# Edits to a minibinder against a rosid Rif1 N-terminal domain-containing protein

The target is a telomere-associated protein Rif1 N-terminal domain-containing protein from rosids, possibly a single domain of it: MKTLITSNTKLNKSLGYSSLLNYQEQCSNSPPSLHALAESSCSFLHLIIADVSDDDEEIAAQALKCLGFMIYHPSIVATIPGENAKMVLESLAKHIIATKMKSICNLGVWCISVQQIEASVLAAHSNSLLQAVVHALDNPIGSLSTTFEAMQVSSF

The starting design is a 63-residue minibinder: MRTFDEILEYLKRKFKDPEIQEEVSDFREFLDRAEKSGNPEDLAEELRAFLRKLGEVYQRKNR

Predicted starting complex, target first:
Amino acid sequence: MKTLITSNTKLNKSLGYSSLLNYQEQCSNSPPSLHALAESSCSFLHLIIADVSDDDEEIAAQALKCLGFMIYHPSIVATIPGENAKMVLESLAKHIIATKMKSICNLGVWCISVQQIEASVLAAHSNSLLQAVVHALDNPIGSLSTTFEAMQVSSF
Amino acid sequence: MRTFDEILEYLKRKFKDPEIQEEVSDFREFLDRAEKSGNPEDLAEELRAFLRKLGEVYQRKNR
């Protein structure tokens, strides 16, 4: 998974993220499995955050889905250092406002709505997160619904 | 940068969804109490609930 996600080719990155998403789903109902997943996945959180900025909609969307899973589960999010949690919230707020892709905006808002990031970090970013969600509510991105968008919003 | 009061007033004026109207009122009442207590953990939990509700409304409108 990590080796494929570090690849410069879309095919290898997409396979890496698909494998990670499947593994996350397999672990979702087992706290010991979630803890093991947290220990293995923290080492490449920076790669996931960077890929949210990818120009390819599929890669950015897959990265956001994986990120949402990591910040949703308390046992995983507790393993994220405070500086990295700050980077996550800053990236989410930035991309919700700046993206022209409906799927990325929808996934970004979903991440903000499900996150269990530590209270002091969340409170410190409260204003920017609220403004990002208000911006999304105010500026819906018009597009025809796609298989990616339908699949993405139903993932959890 | 907007203040929380400006954001909440904008939401109340712009969005007539009963869910948004209720959550804006609840969060405003909480902010009034939290200014007296100053507990960041209480702010975080109320913010999390508010963001979840706004996110749910967003997703319903943009499916």

The site is mostly helical. It includes a hydrophobic surface formed by target V109, I112, L122, L129, L130, V133, V134 and L137, along with polar N106, N127 and Q131, acidic D138 and a loop spanning Q115 to I117. The binder meets it chiefly through helices 1 and 3. Throughout, residues numbered above 100 belong to the target and all others to the binder.

All structures and binding effects described here are computed, not measured. Each variant is built on and compared with the reference, the best design up to that point.

## F15M + L43R

This variant is predicted to bind more weakly, and the starting design remains the reference. M15, in the loop after helix 1, touches L137 and D138 as F15 does, but replaces a rigid ring with a flexible chain. On helix 3, L43 grazes A123, whereas R43 finds no lasting partner. Losing aromatic surface or placing a charge near alanine could each explain the decline.

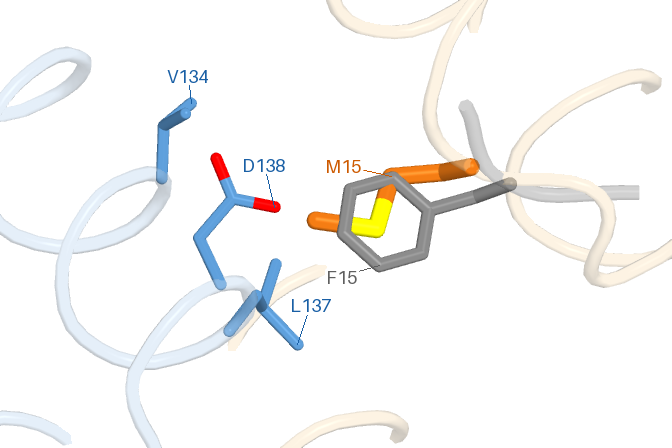
F15M beside V134, L137 and D138, with the old side chain in gray, the new one in orange and target residues in blue. In every panel, a dashed line is a polar contact in that particular model; the text goes by what most predictions agree on, which may be fewer bonds.

## F4L + K14R

The modelled interface improves, and this variant becomes the reference. Both edits lie on helix 1. L4 retains the contacts of F4 with S126 and N127 but no longer reaches L130. R14 preserves the salt bridge from K14 to D138. Arginine can engage a carboxylate through two nitrogens, which may help, although the contacts do not reveal the source of the gain.

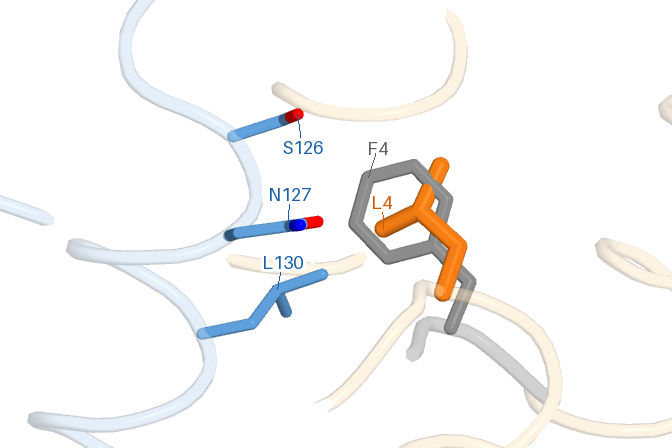
F4L with target S126, N127 and L130.

## L43R + Y58R

Together these edits are predicted to weaken binding greatly and are discarded. Y58, on helix 3, lies against C105, N106, V109, A136 and L137 and hydrogen-bonds to N106. R58 keeps that bond and adds one to the A136 backbone, but its packing shrinks to A136 alone. R43 again lacks a partner, and the bonds from R48 to Q115 and from Q59 to the N106 backbone disappear. Polar bonds seem a poor substitute for the ring, though L43R may share the cost.

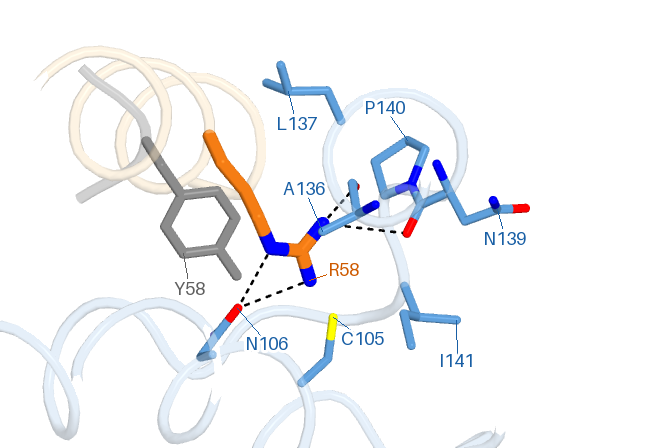
Y58R near target C105, N106, A136 and L137.

## L4I + L51R

This pair is predicted to be strongly deleterious, so the reference stands. In the reference, L4 touches S126 and N127, while L51 on helix 3 nestles among I112, L129 and L130. The variant cannot be placed reliably on the target, leaving its contacts unknown. Burying a charge among these aliphatic residues is the likelier problem, but L4I is not tested alone.

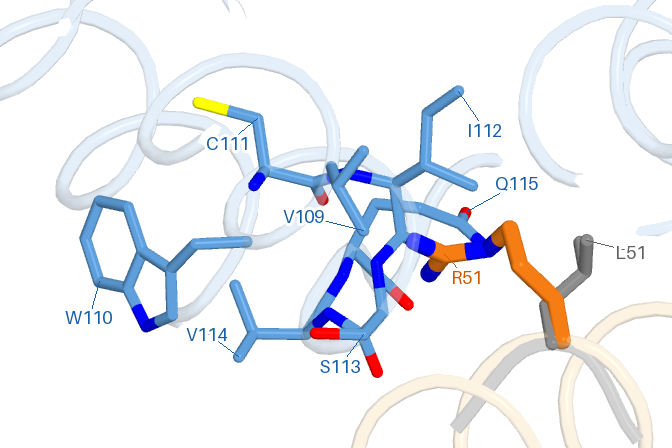
L51R, with the variant laid onto the earlier design's pose, near target V109, W110, I112 and S113.

## P40V + E45R

These helix 3 edits are predicted to boost binding, and both are carried forward. P40 only brushes A123, and V40 extends this light contact to A119 and S120. Neither E45 nor R45 touches the target consistently. Binder E41 now sits near target E118, a like-charge pairing that would ordinarily be unfavorable. The added valine surface or the reduced negative charge may compensate, but the contacts offer little explanation.

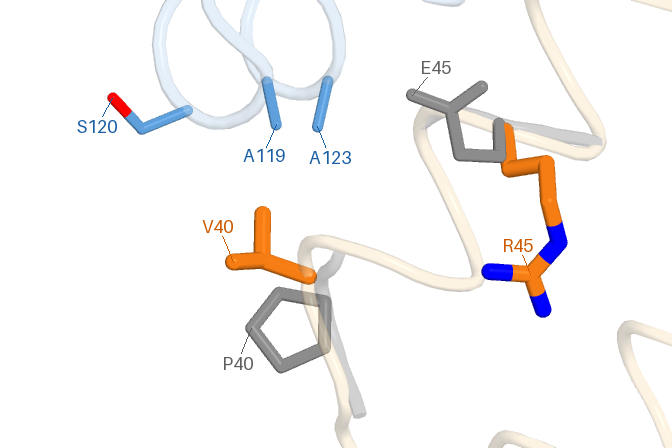
P40V and E45R with target A119, S120 and A123.

## R2I + Q59E

The combination is predicted to be neutral and is not retained. Near the N terminus, I2 keeps the hydrogen bond to N127, which uses the binder's backbone, and adds contact with Q131. On helix 3, E59 loses the bond from Q59 to the N106 backbone, consistent with glutamate lacking a side-chain donor. R48 gains a bond to the Q115 backbone. These changes may cancel, or each may matter little.

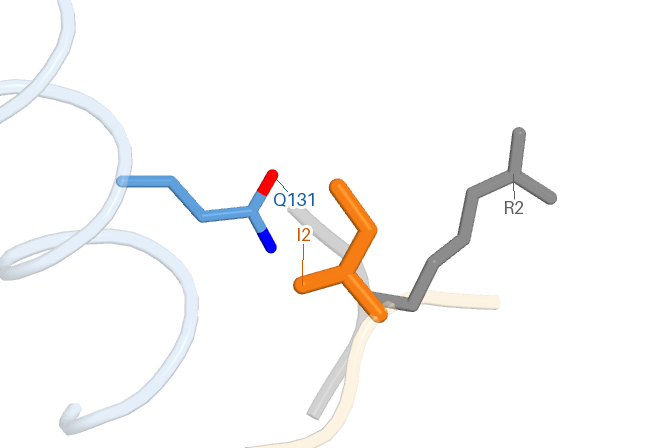
R2I next to target Q131.

## L54M + Q59G

Predicted binding is essentially unchanged, as is the reference. M54 on helix 3 rests against V133 just as L54 does, while G59 gives up the bond to the N106 backbone. L47 loses L130, and L51 loses both I112 and L130. A second neutral variant without the Q59 bond suggests that this interaction is dispensable.

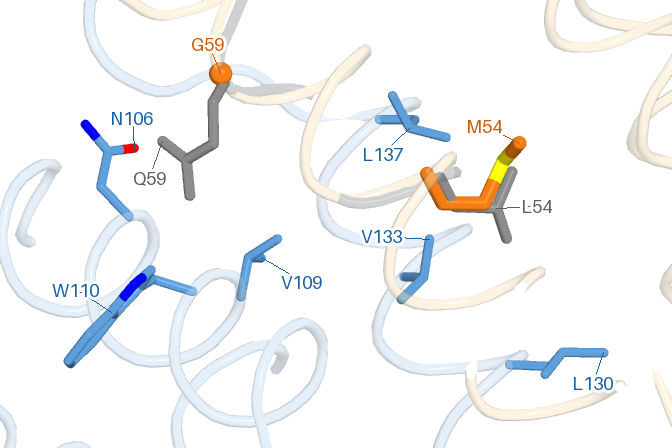
L54M and Q59G with target residues including N106, V109 and V133.

## F15H + R48T

The modelled interface deteriorates sharply, and neither edit is kept. R48 reaches from helix 3 to the target loop, bonding to Q115 and the I117 backbone while lying along Q116 and L122. The short T48 retains only L122. H15 still touches L137 and now hydrogen-bonds to D138. New interactions elsewhere, including a bond from R52 to the Q115 backbone, do not make up the difference. Loss of the arginine's network is a plausible cause, although F15H may contribute.

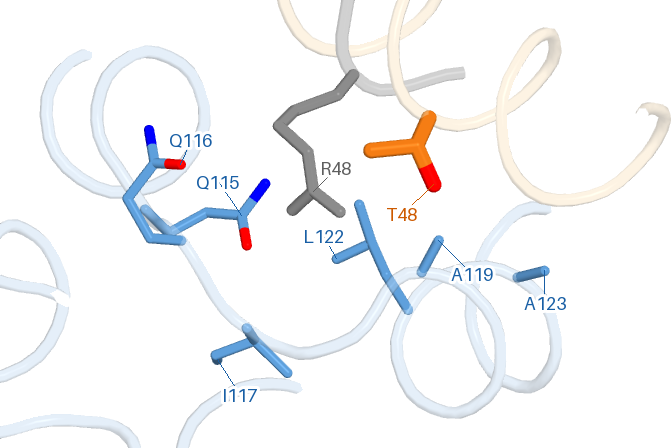
R48T near target Q115, Q116, I117 and L122.

## R48I + F50Y

This variant is predicted to bind far more weakly and is set aside. It yields no dependable bound arrangement, so only the former contacts are known. The isoleucine side chain cannot donate the bonds that R48 makes to Q115 and I117. Tyrosine adds a hydroxyl where F50, also on helix 3, meets nonpolar L130. Either mismatch could be responsible.

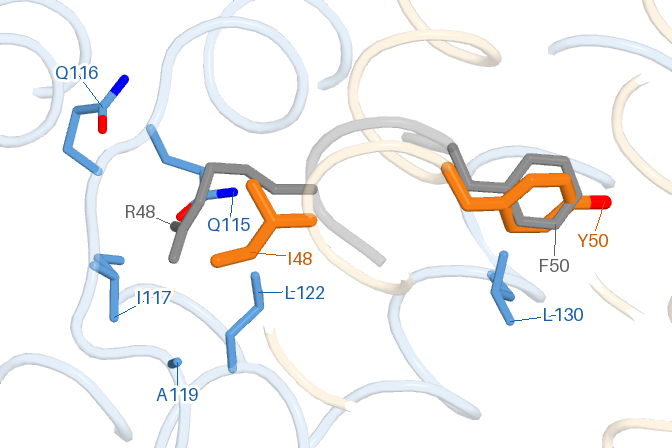
R48I and F50Y with target residues including Q115, I117, L122 and L130.

## Y10H + N62E

These edits are predicted to have little net effect and are not adopted. On helix 1, H10 keeps the hydrogen bond to D138 but loses the packing of Y10 against V134 and D138. In the C-terminal tail, N62 only skims K102, N106 and P140, whereas E62 forms a salt bridge with K102. That pairing, with new bonds from R2 and R48, may offset the smaller ring and the lost contact between Y58 and C105.

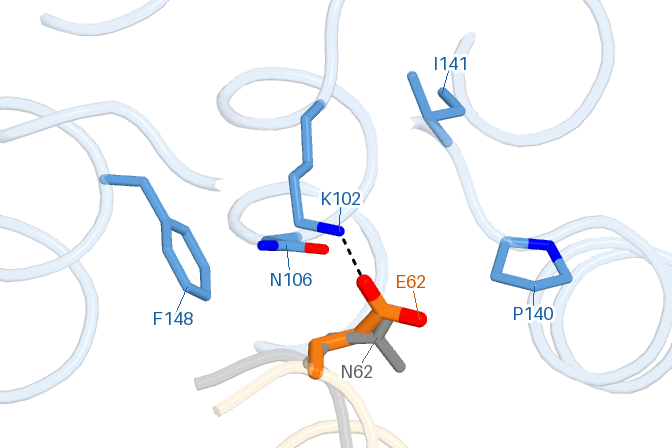
N62E near target K102, N106 and P140.

## R48N + Y58R

The pair is predicted to diminish binding severely, leaving the reference in place. N48 still bonds to Q115 but no longer reaches Q116, L122 or the I117 backbone. R58 bonds to N106 and the A136 backbone and touches A136 and L137, yet loses C105 and V109. Each position keeps a polar link while giving up packing, suggesting that such links alone are insufficient. The individual costs cannot be separated.

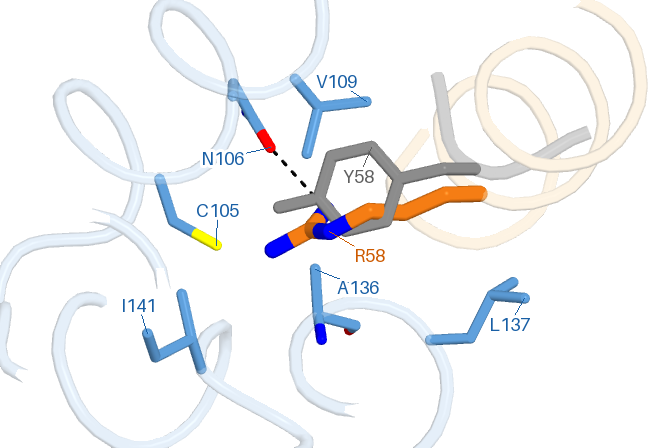
Y58R with target C105, N106, V109, A136, L137 and I141.

## F50M + N62Y

This combination is predicted to be deleterious and is dropped. M50 maintains the contact of F50 with L130, and Y62 settles against P140 in place of the light contacts of N62. L54 gains L137, but F15 loses D138 and Y58 loses C105. Methionine may cover L130 less well than a ring, or the bulky Y62 may disturb its neighbors. The contacts do not settle which.

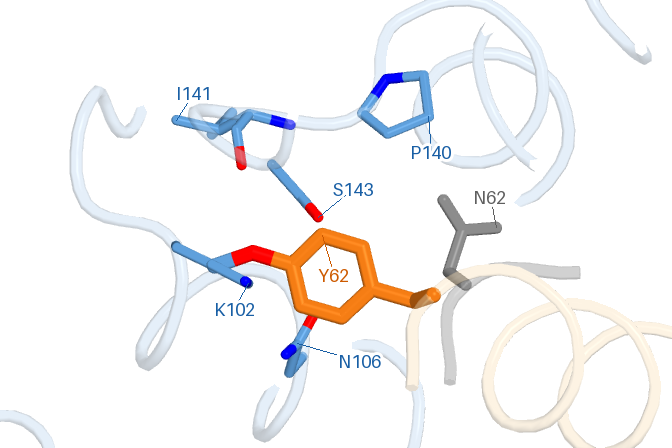
N62Y near target K102, N106 and P140.

## I7H + R14K

The variant is predicted to bind more weakly, so I7 and R14 stay. I7 on helix 1 spans N127, L130 and Q131. H7 keeps the latter two, and L47 also loses L130. K14 still forms the salt bridge to D138. A polar imidazole may suit the surface around L130 less well than isoleucine does, though the return to lysine could also matter.

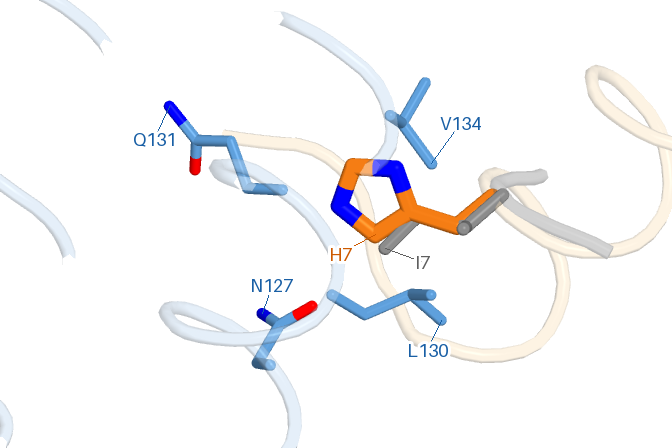
I7H with target N127, L130, Q131 and V134.

## D5R + L11M

These helix 1 edits are predicted to strengthen binding, and the variant becomes the reference. Position 5 has no persistent target contact with either side chain, and M11 meets V134 as L11 does. Around them, F15 gains V134, I20 on helix 2 reaches L137 and M1 touches N127, while L47 loses L130 and Y58 loses C105. Flexible methionine may let its neighbors settle against the target, but the charge reversal could contribute too.

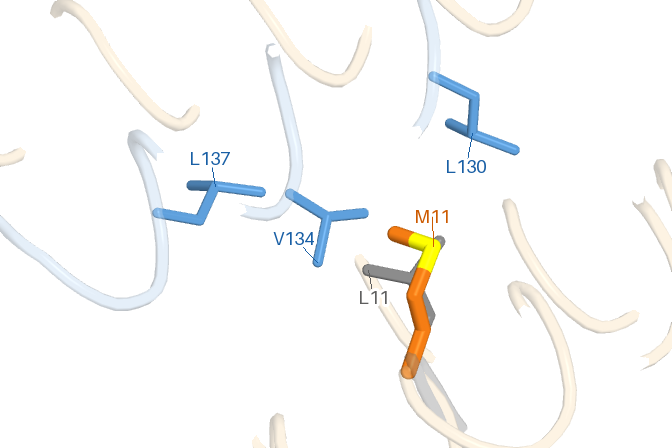
L11M beside target L130, V134 and L137.

## M11F + Y58N

The modelled interface deteriorates greatly, and both edits are rejected. N58 keeps the hydrogen bond to N106 and touches V109 and L137, but loses the ring's packing against N106 and A136. F11 still meets V134, although the recently gained contacts of F15 and I20 vanish. The bond to N106 again fails to protect a variant lacking the ring at 58, and crowding by F11 may add to the loss.

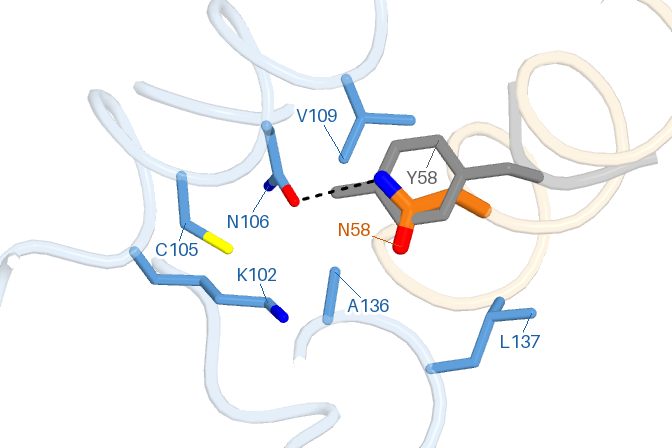
Y58N among target residues including N106, V109, A136 and L137.

## R28Q + L47F

This pair is predicted to be neutral and is not carried forward. Position 28, on helix 2, stays clear of the target. On helix 3, F47 adds L129 and L130 to the contacts of L47 with L122 and S126, and both L4 and M11 gain L130. However, L51 loses L129, V40 loses S120 and L43 loses A123. The larger side chain appears to redistribute packing without improving it.

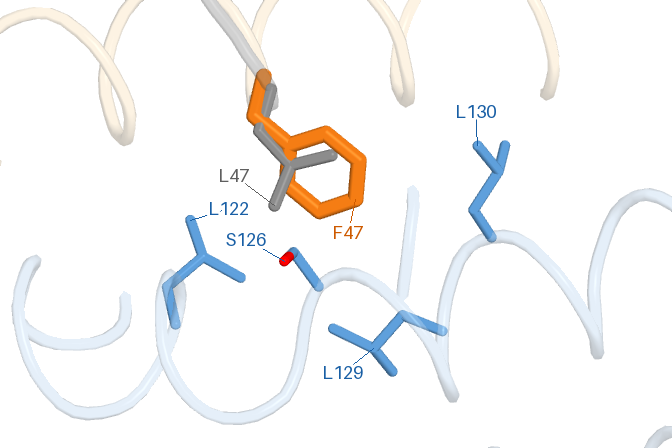
L47F with target L122, S126, L129 and L130.

## R14E + Y58F

Predicted binding stays about the same, and the reference is retained. E14 gives up the salt bridge to D138. F58 loses the hydrogen bond to N106 but preserves the packing against N106, V109, A136 and L137. Set beside the arginine and asparagine variants, this suggests that the ring matters more than its hydroxyl. The salt bridge also appears nonessential, unless F58 masks its loss.

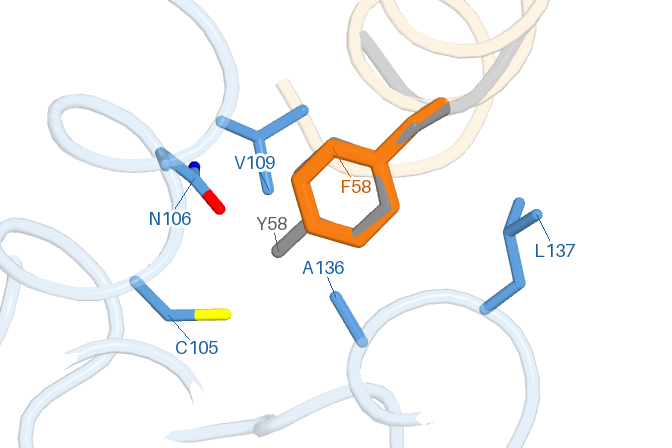
Y58F with target C105, N106, V109, A136 and L137.

## The final design

The best design carries F4L + D5R + L11M + K14R + P40V + E45R. It is predicted to bind far more tightly than the starting design, with a confidently modelled interface.

Its sequence is: MRTLREILEYMKRRFKDPEIQEEVSDFREFLDRAEKSGNVEDLARELRAFLRKLGEVYQRKNR

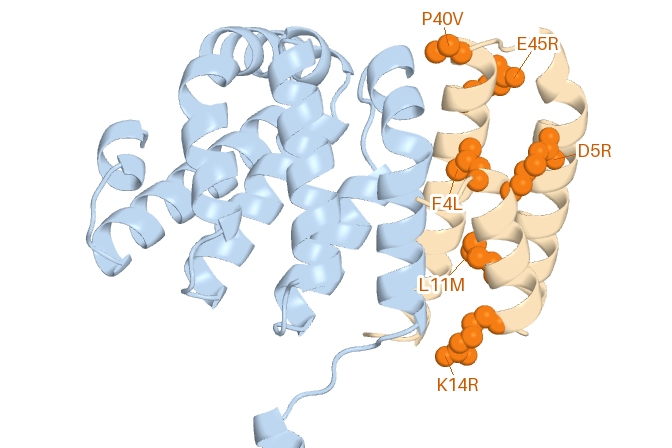
The whole final complex, with the target in pale blue, the binder in pale orange and side chains that differ from the start as orange spheres.

## What the predictions favor

Because every variant pairs two edits, preferences at single positions are inferences. Helix 3 appears to carry much of the interface. The predictions favor an aromatic ring at 58 against V109, A136 and L137, a long hydrogen-bond donor such as arginine at 48 for the Q115 to I117 loop, and leucine at 51 among I112, L129 and L130. They also favor nonpolar side chains along the rest of this surface: I7 and F50 at L130, M11 at V134 and F15 at L137.

L4, R14, V40 and the noncontacting R5 and R45 all arrive in variants with better predicted binding, though none earns individual credit. Position 59 seems permissive, and neutral variants also accommodate F47, M54, and E62 opposite K102.

The predictions disfavor arginine at 43 or 51, shorter side chains at 48, and replacing the ring at 58 with arginine or asparagine. Overall, they favor keeping the hydrophobic surface covered and the loop engaged over trading that packing for additional hydrogen bonds.